# Nanobody contacts on a helical face of phosphomevalonate kinase

A protein surface that mixes charged side chains with aromatic and aliphatic ones poses a chemical problem: a binder must cover the nonpolar patches without stranding polar groups away from water. Here that surface is a largely helical face of phosphomevalonate kinase from spider mites (Tetranychidae), and the binder is a nanobody. All structures, and all verdicts on whether binding rises, falls or holds, come from computation rather than measurement.

Target sequence: MSGKPVLVVILSGKRKSGKDFVAELIEKRYRNGLAVIHISKPIKQKYAELHGAAFDELMKASEYKEQFRLDMVKWSEKEKLDRNDQAYFLKLAIELEKAQERKVWLVADARRPADIGYFDSPQFDSVEIIKVRIQATDETRKSRGWMFTKNIDDATTECGLDNFTDWTHVIDNNGTCDELVERLNVIFDKIDQALT

Starting nanobody: QVQLQESGGGLVQAGGSLRLSCAASGITFSNAVLAWYRQTPGKQRERIAIIFIFGSTVYVDSVKGRFTISRDDAKNTMYLQMNSLIPEDTAVYYCNLGRLPLSDVEKFWGRGTQVTVSS

The predicted pose of the binder on its target:
Amino acid sequence: MSGKPVLVVILSGKRKSGKDFVAELIEKRYRNGLAVIHISKPIKQKYAELHGAAFDELMKASEYKEQFRLDMVKWSEKEKLDRNDQAYFLKLAIELEKAQERKVWLVADARRPADIGYFDSPQFDSVEIIKVRIQATDETRKSRGWMFTKNIDDATTECGLDNFTDWTHVIDNNGTCDELVERLNVIFDKIDQALT
Amino acid sequence: QVQLQESGGGLVQAGGSLRLSCAASGITFSNAVLAWYRQTPGKQRERIAIIFIFGSTVYVDSVKGRFTISRDDAKNTMYLQMNSLIPEDTAVYYCNLGRLPLSDVEKFWGRGTQVTVSS
């Protein structure tokens, strides 16, 4: 591969909307056939190194996880501002996953306009970009264990795309797994075609 | 040359209070995570309090409600207010600074200060 994908699939959704399940489903369906890009991964890795403990163990303690996340988000926002590059961590995530070796990229955790707008750059003019919003009602999210949490659910990491309307697909996830898979077929068809 | 200097340790009666300070030279607290550790003879060093880059704090259960970590980035100084001290708090206390540059994490330790709590 010469460094450009054929297709970029950008996933977005609020906490407990099922976005992470969709990302996992796509990853398992296609295995190593696509690059799975988590913008948060280089952020979490570098920030976790400061704490001198295994990342997974730190995230098990609920109080530590919440404080870690809040401080990490503030740190990452300051880094992007200081560098005048709102796509800085997205670009690091692309490099970390060696995405240039794959025809299809899955951006699993877009949360900000810049996470989508980076792909409007001229270098992607020949690339198909599909922008997917996974959504669920508040009732469904609560049934999955969501509780509104101040400074998380009202923060830009959750609300940053509330005014974005240029979605290629909006996928409702209020029902069964089989119903979700059926609604995802339009995405699977695009990925299948790009991998052919 | 980076140096961290603890101060404020000493002997105190059970129930008493101490305030530890950790002053930095040769480095600023910008993008730094700061922590207090303690070590008793024959045991591994234990992280007891941590203060994150923008001020959030976490404590181990044994010191929650009694100890307060704080930072003053303008003075390059971190503090540990220790109240309601018990003999089990007797240890050498170390400050720790972790600074996150883009490529690597830098970590620095103080030399330690003794806290002794008499019954």

Numbering is sequential along each chain, not by an antibody scheme. Each trial makes substitutions in the baseline, the best nanobody so far, and these are carried forward only where stated. The starting design has no reliably modelled binding mode.

## Across the three binding loops

Trial 1 combines Asn31Gly, Ile53Phe and Leu100Pro, one in each loop, and is predicted to be deleterious. Neither baseline nor variant docks convincingly, so contacts cannot explain the difference.

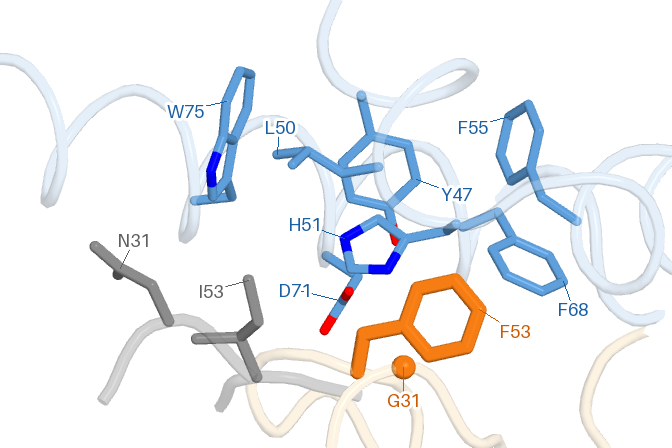
Ile53Phe and Asn31Gly, with old side chains in gray, new ones in orange and target residues, including Leu50, Asp71 and Trp75, in blue. In every panel, a dashed line is a polar contact in that particular model; the discussion ignores those that don't recur across predictions.

Trial 2, Thr57Lys in CDR2 with Lys107Trp in CDR3, comes out behind in the prediction. The added charge and aromatic ring leave the binding mode unresolved.

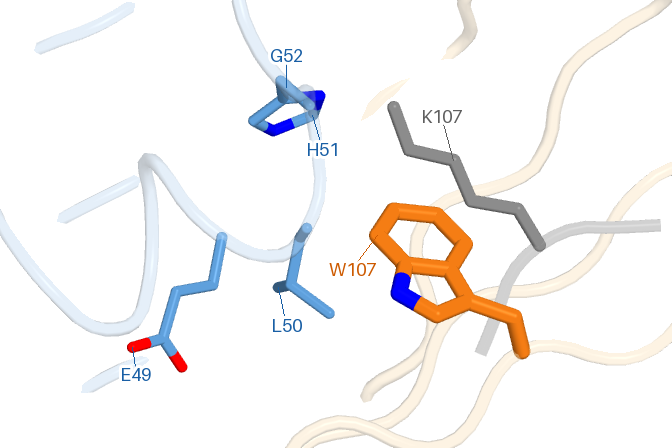
Lys107Trp with target Glu49, Leu50, His51 and Gly52.

## CDR2 and the helix bearing target Asp71

In trial 3, Phe54Met is predicted to be beneficial. A defined complex appears, in which Met54 lies against target Asp71, Lys74, Trp75 and Lys78 and its backbone hydrogen-bonds to Asp71. A flexible, unbranched side chain probably settles along this helix more easily than a rigid ring. Met54 enters the baseline.

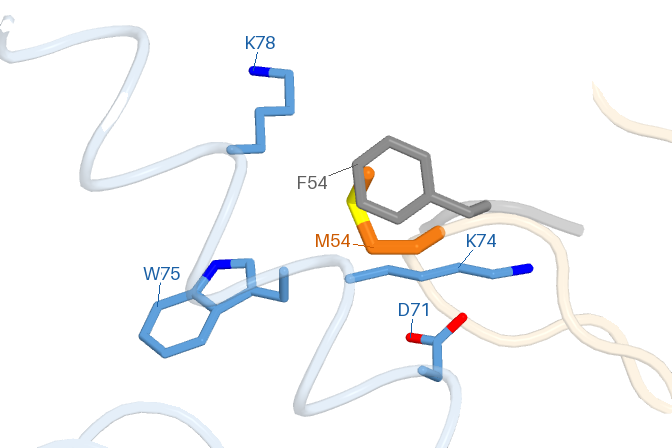
Phe54Met with target Asp71, Lys74, Trp75 and Lys78.

Gly55Leu, in trial 4, falls far behind in the prediction. The Gly55 backbone hydrogen-bonds to target Asp71, whereas the leucine variant has no dependable placement. The loop may need a backbone shape, or a closeness of approach, that glycine permits.

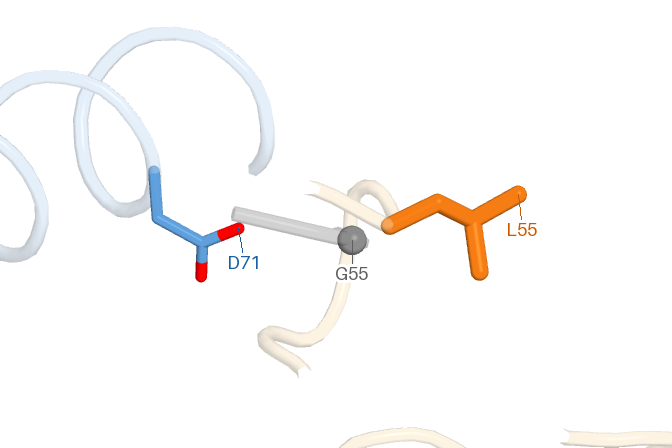
Gly55Leu with target Asp71.

Trial 5 pairs Phe52Leu with Val58Phe and is predicted to be strongly deleterious. In the baseline, Phe52 rests on target Gln67, Phe68 and Asp71, and binder Val58 on target Tyr64 and Gln67. Shrinking one side chain while enlarging the other leaves the docking uncertain.

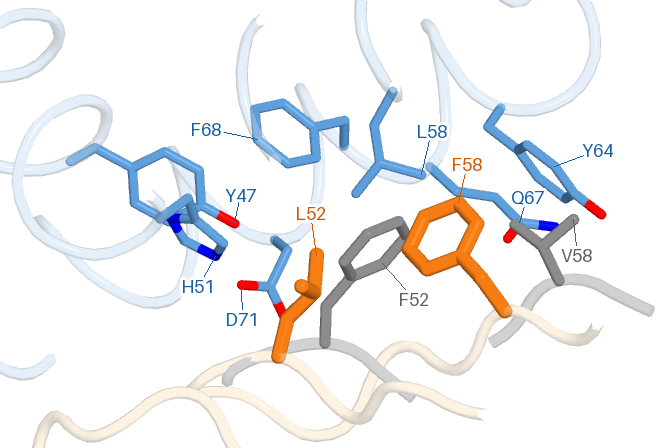
Phe52Leu and Val58Phe with target Tyr64, Gln67, Phe68 and Asp71.

Trial 6, Phe52Leu with Ser103Asp in CDR3, comes out behind in the prediction. The complex again loses definition. Binder Ser103 has no persistent contact to lose, which directs suspicion toward position 52.

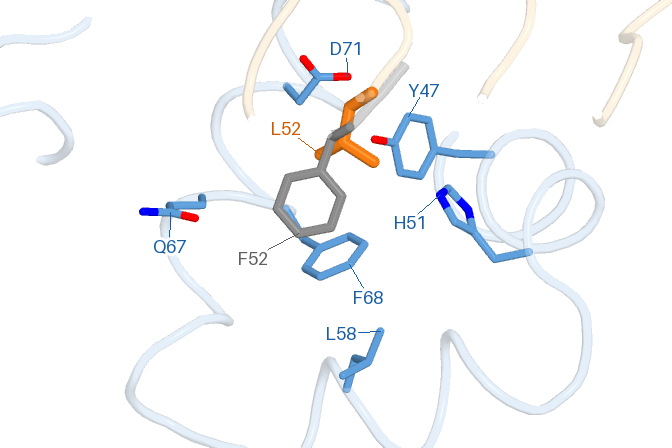
Phe52Leu with target Gln67, Phe68 and Asp71.

Phe52Leu alone, in trial 7, is predicted to be deleterious. It suffices to unsettle the complex, suggesting that this baseline relies on the ring lying against target Phe68. The larger loss in trial 5 suggests an added cost from Val58Phe.

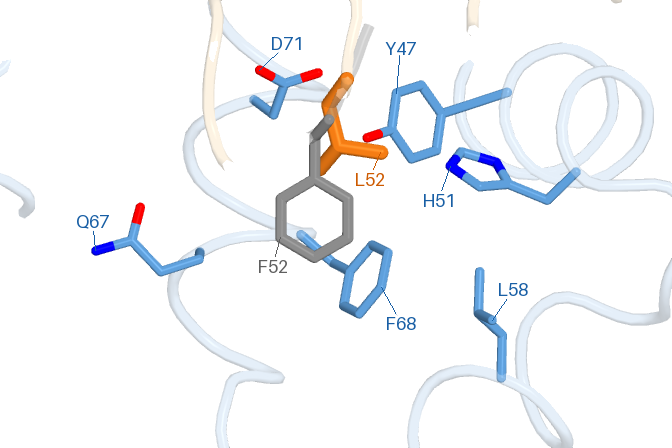
Phe52Leu with target Tyr47, His51, Gln67, Phe68 and Asp71.

## Position 52 and CDR3

Trial 8 joins Phe52Leu to Leu102Gly and Lys107His, and comes out far ahead in the prediction. The nanobody shifts on the target, with Leu52 touching the same residues as Phe52 did. Neither old CDR3 residue holds a steady contact. Now the Gly102 backbone hydrogen-bonds to target Arg83 and Tyr88, while His107 lies against target Leu50 and bonds to the backbone of Glu49 and Leu50.

Binder Asn31 also engages target Trp75 and Lys78 as Met54 leaves them. Since Phe52Leu alone is unfavorable, the gain likely depends on one or both CDR3 substitutions, perhaps because glycine lets the loop approach more closely. All three are carried forward.

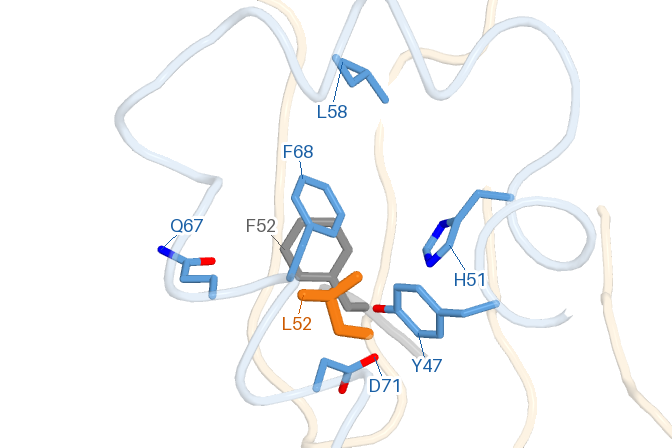
Phe52Leu with target His51, Gln67, Phe68 and Asp71.

In trial 9, Leu52Thr with Ser103Asp is predicted to be beneficial. Thr52 gives up target Gln67 but stays against Phe68 and Asp71, and adds a hydrogen bond to Asp71. Asp103 keeps the serine's backbone bond to target Lys46, while gaining a salt bridge to Arg83 and a hydrogen bond to Tyr88. Both polar groups thus find complementary partners, and both join the baseline.

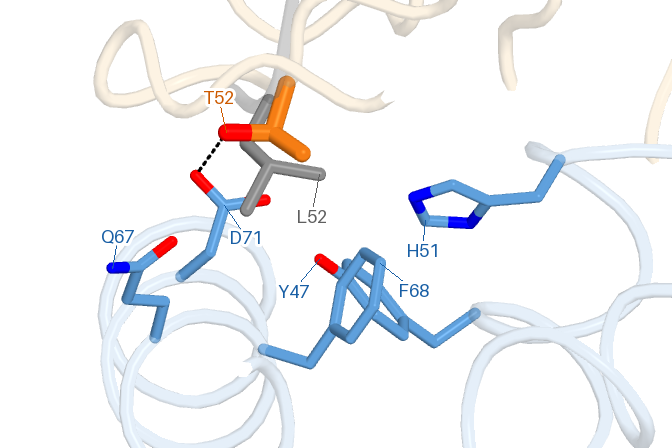
Leu52Thr with target Phe68 and Asp71.

Trial 10, the reversal Thr52Leu, comes out behind in the prediction. Leucine still touches target Phe68 and Asp71 but cannot hydrogen-bond through its side chain, and binder Ile53 loses its packing against Asp71. This isolates a contribution from threonine, plausibly through its hydroxyl and small size.

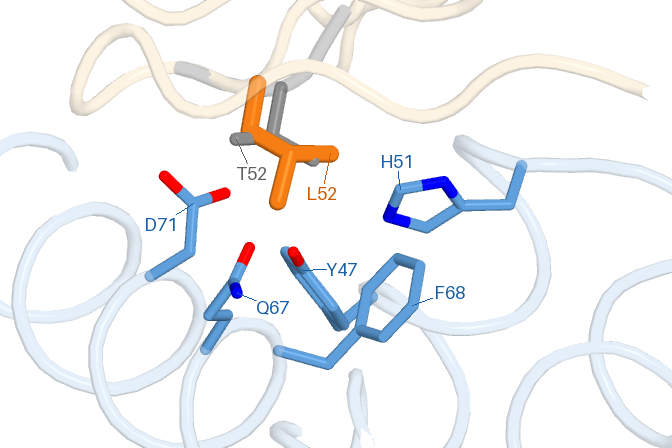
Thr52Leu with target Gln67, Phe68 and Asp71.

## CDR1 and its neighboring loops

Trial 11 introduces Asn31Phe, Ser56Leu and Gly102Tyr, a set predicted to be strongly deleterious. Asn31 hydrogen-bonds to target Glu79 and the Trp75 backbone, whereas phenylalanine only touches Lys78. Leu56 stays against target Gln67 without the serine's hydrogen bond, and Tyr102 keeps the glycine's backbone bonds. Binder Ile53 also releases target Asp71. Lost polar contacts are a plausible cause, though no single substitution can be blamed.

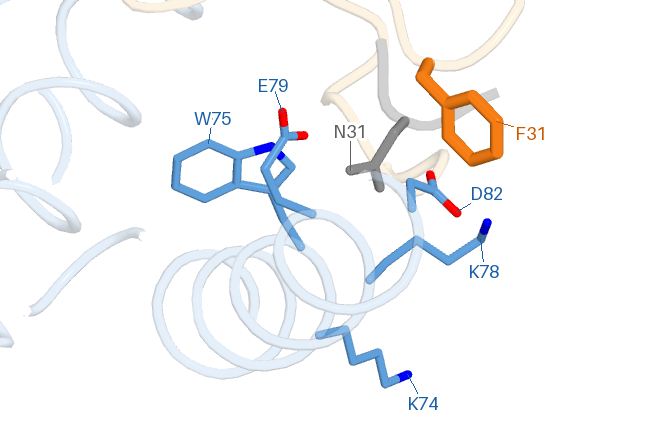
Asn31Phe with target Trp75, Lys78 and Glu79.

Val33Ile with Pro101Gly, in trial 12, is predicted to be neutral. The larger Ile33 adds target Tyr47 to the valine's contacts with Leu50 and His51. Gly101 makes a backbone bond to target Arg83, which proline only grazes. These gains may be offset by losses elsewhere, including the salt bridge from binder Asp104 to target Lys46. The baseline stands.

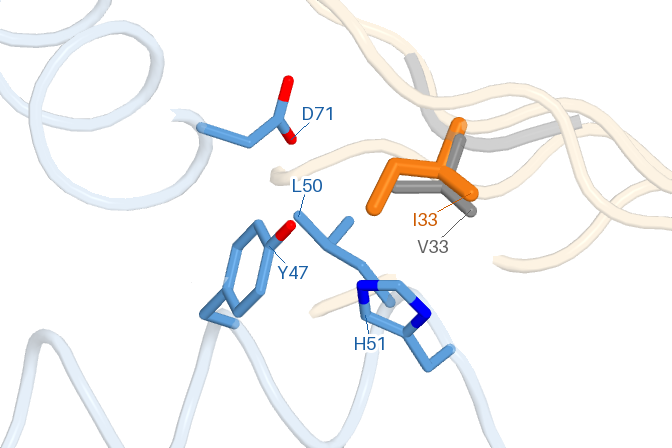
Val33Ile with target Tyr47, Leu50 and His51.

## CDR3 and the edges of the site

Trial 13, Arg99Lys with Pro101Gln, comes out ahead in the prediction. Lys99, like the arginine, merely brushes target Leu50, and Gln101 has no lasting contact in place of the proline's faint one with Arg83. Binder Leu100 and Asp104 also lose polar links to the target, so the contacts do not explain the gain. Both substitutions are retained.

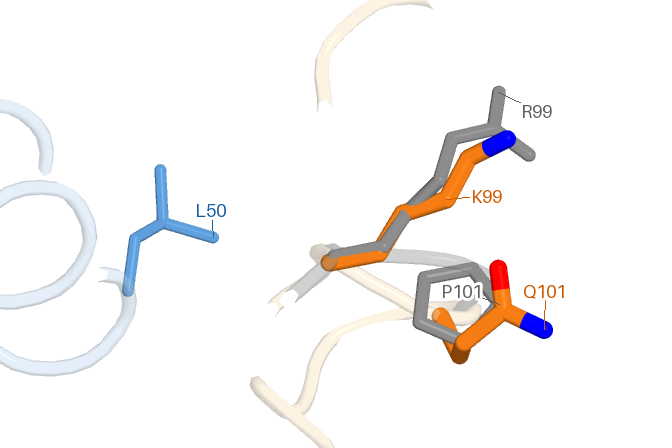
Arg99Lys and Pro101Gln with target Leu50.

In trial 14, Asn31Lys, Val58Ala and Asp103Glu together are predicted to be strongly deleterious. Lys31 forms a salt bridge with target Asp82 but abandons the asparagine's bonds to Trp75 and Glu79. Binder Ala58 touches target Leu58 and Phe68 as well as Tyr64, and Glu103 preserves the aspartate's bonds to target Lys46 and Tyr88. Binder Ile53 again loses target Asp71, suggesting that new peripheral contacts cannot compensate for a disturbed center.

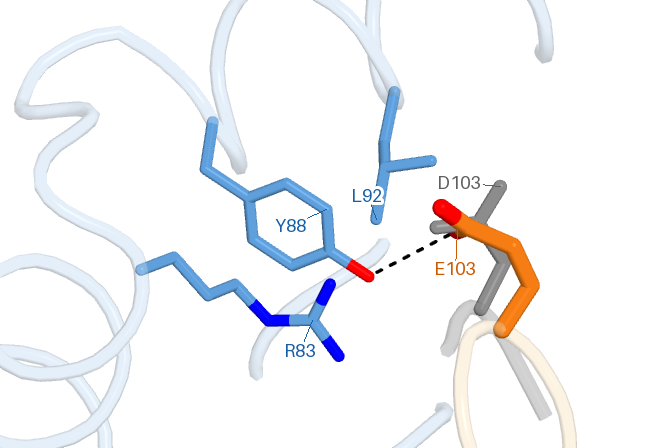
Asp103Glu with target Arg83, Tyr88 and Leu92.

Trial 15, Gly102Tyr with Val105Trp, lands far behind in the prediction. In the baseline, Gly102 bonds to target Arg83 and Tyr88, and Val105 sits against target Lys46, Glu49 and Leu50. The variant has no credible binding mode. Tyr102 keeps its bonds in trial 11, so crowding by tryptophan, or by both rings together, is a reasonable suspicion.

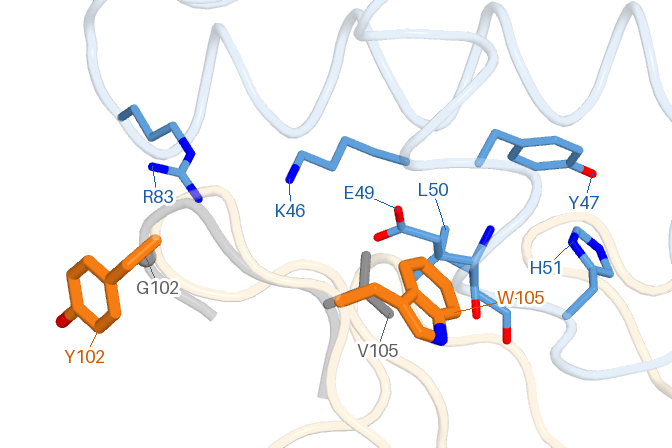
Val105Trp and Gly102Tyr, laid onto the baseline's pose, with target Lys46, Glu49, Leu50 and Arg83.

Asn31Tyr, Thr52Glu and Lys99Gln, in trial 16, are predicted to be highly deleterious. The docking becomes uncertain as the hydrogen-bonding side chains of Asn31 and Thr52 are replaced, while Lys99 has little contact to lose. Glu52 would put a negative charge beside target Asp71, though repulsion is only one possible cause.

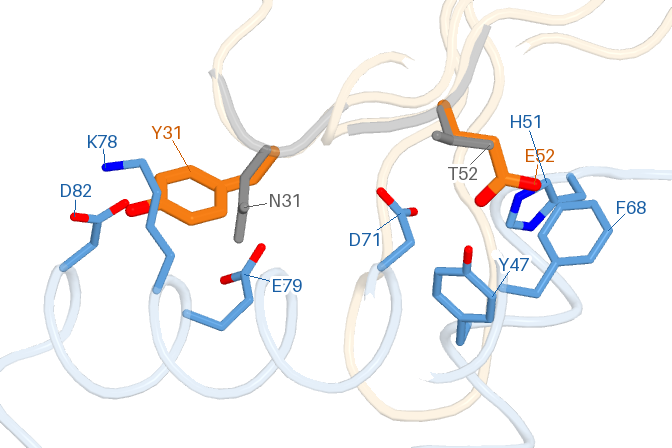
Asn31Tyr and Thr52Glu, laid onto the baseline's pose, with target Phe68, Asp71, Lys78 and Glu79.

Trial 17, Leu100Pro with Asp104Asn, comes out far behind in the prediction, with no well-defined complex. Leu100 normally nestles against target Trp75, Glu79 and Tyr88, while Asp104 only skims target Lys46. Proline, which shortens the side chain's reach and constrains the backbone, is the likelier culprit but is not tested alone.

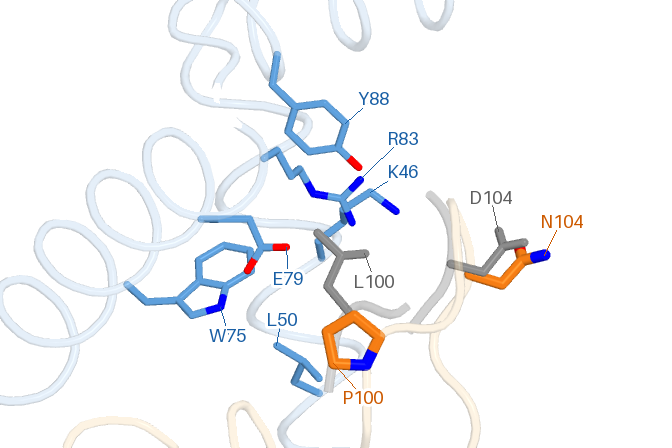
Leu100Pro and Asp104Asn with target Lys46, Trp75, Glu79 and Tyr88.

## The whole interface

The best design is the baseline from trial 13, which has a confidently modelled interface and is far ahead of the start in predicted binding. It carries Phe52Thr, Phe54Met, Arg99Lys, Pro101Gln, Leu102Gly, Ser103Asp and Lys107His.

Final nanobody: QVQLQESGGGLVQAGGSLRLSCAASGITFSNAVLAWYRQTPGKQRERIAIITIMGSTVYVDSVKGRFTISRDDAKNTMYLQMNSLIPEDTAVYYCNLGKLQGDDVEHFWGRGTQVTVSS

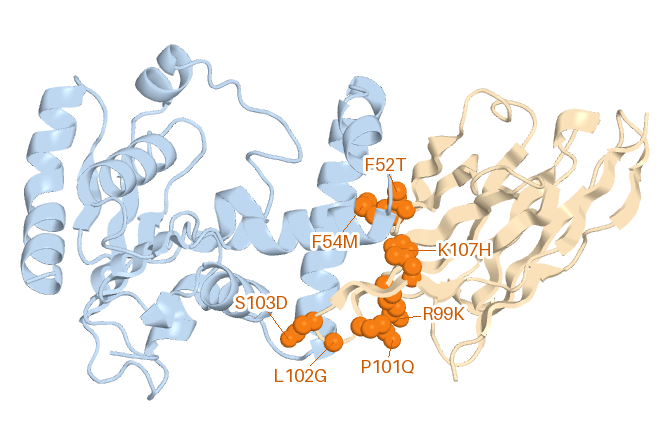
The final complex, with the target in pale blue, the binder in pale orange and side chains that differ from the start as orange spheres.

The predictions favor a CDR2 built around target Asp71: a small hydroxyl side chain at binder position 52, backbone hydrogen bonds from Ile53 and a flexible Met54, and glycine at 55. On the same target helix, they favor a compact amide at binder position 31, facing Trp75 and Glu79, and leucine at binder position 100, against Trp75 and Tyr88.

In CDR3, the favored combination has Gly102 offering its backbone to target Arg83 and Tyr88, and Asp103 bonding to target Lys46 and Tyr88. Modest side chains at binder positions 33, 105 and 107 (valine, valine and histidine) cover target Leu50, while framework Arg47 bonds to the backbone of target His51 and Ala53.

The clearest substitutions to avoid are leucine at binder position 55 and leucine in place of Thr52. Larger residues at 31, aromatics at 58, 102 or 105, an acid at 52 and proline at 100 are disfavored too, though only on the evidence of combined substitutions. Overall, the predictions favor compact side chains and well-placed hydrogen bonds over added bulk.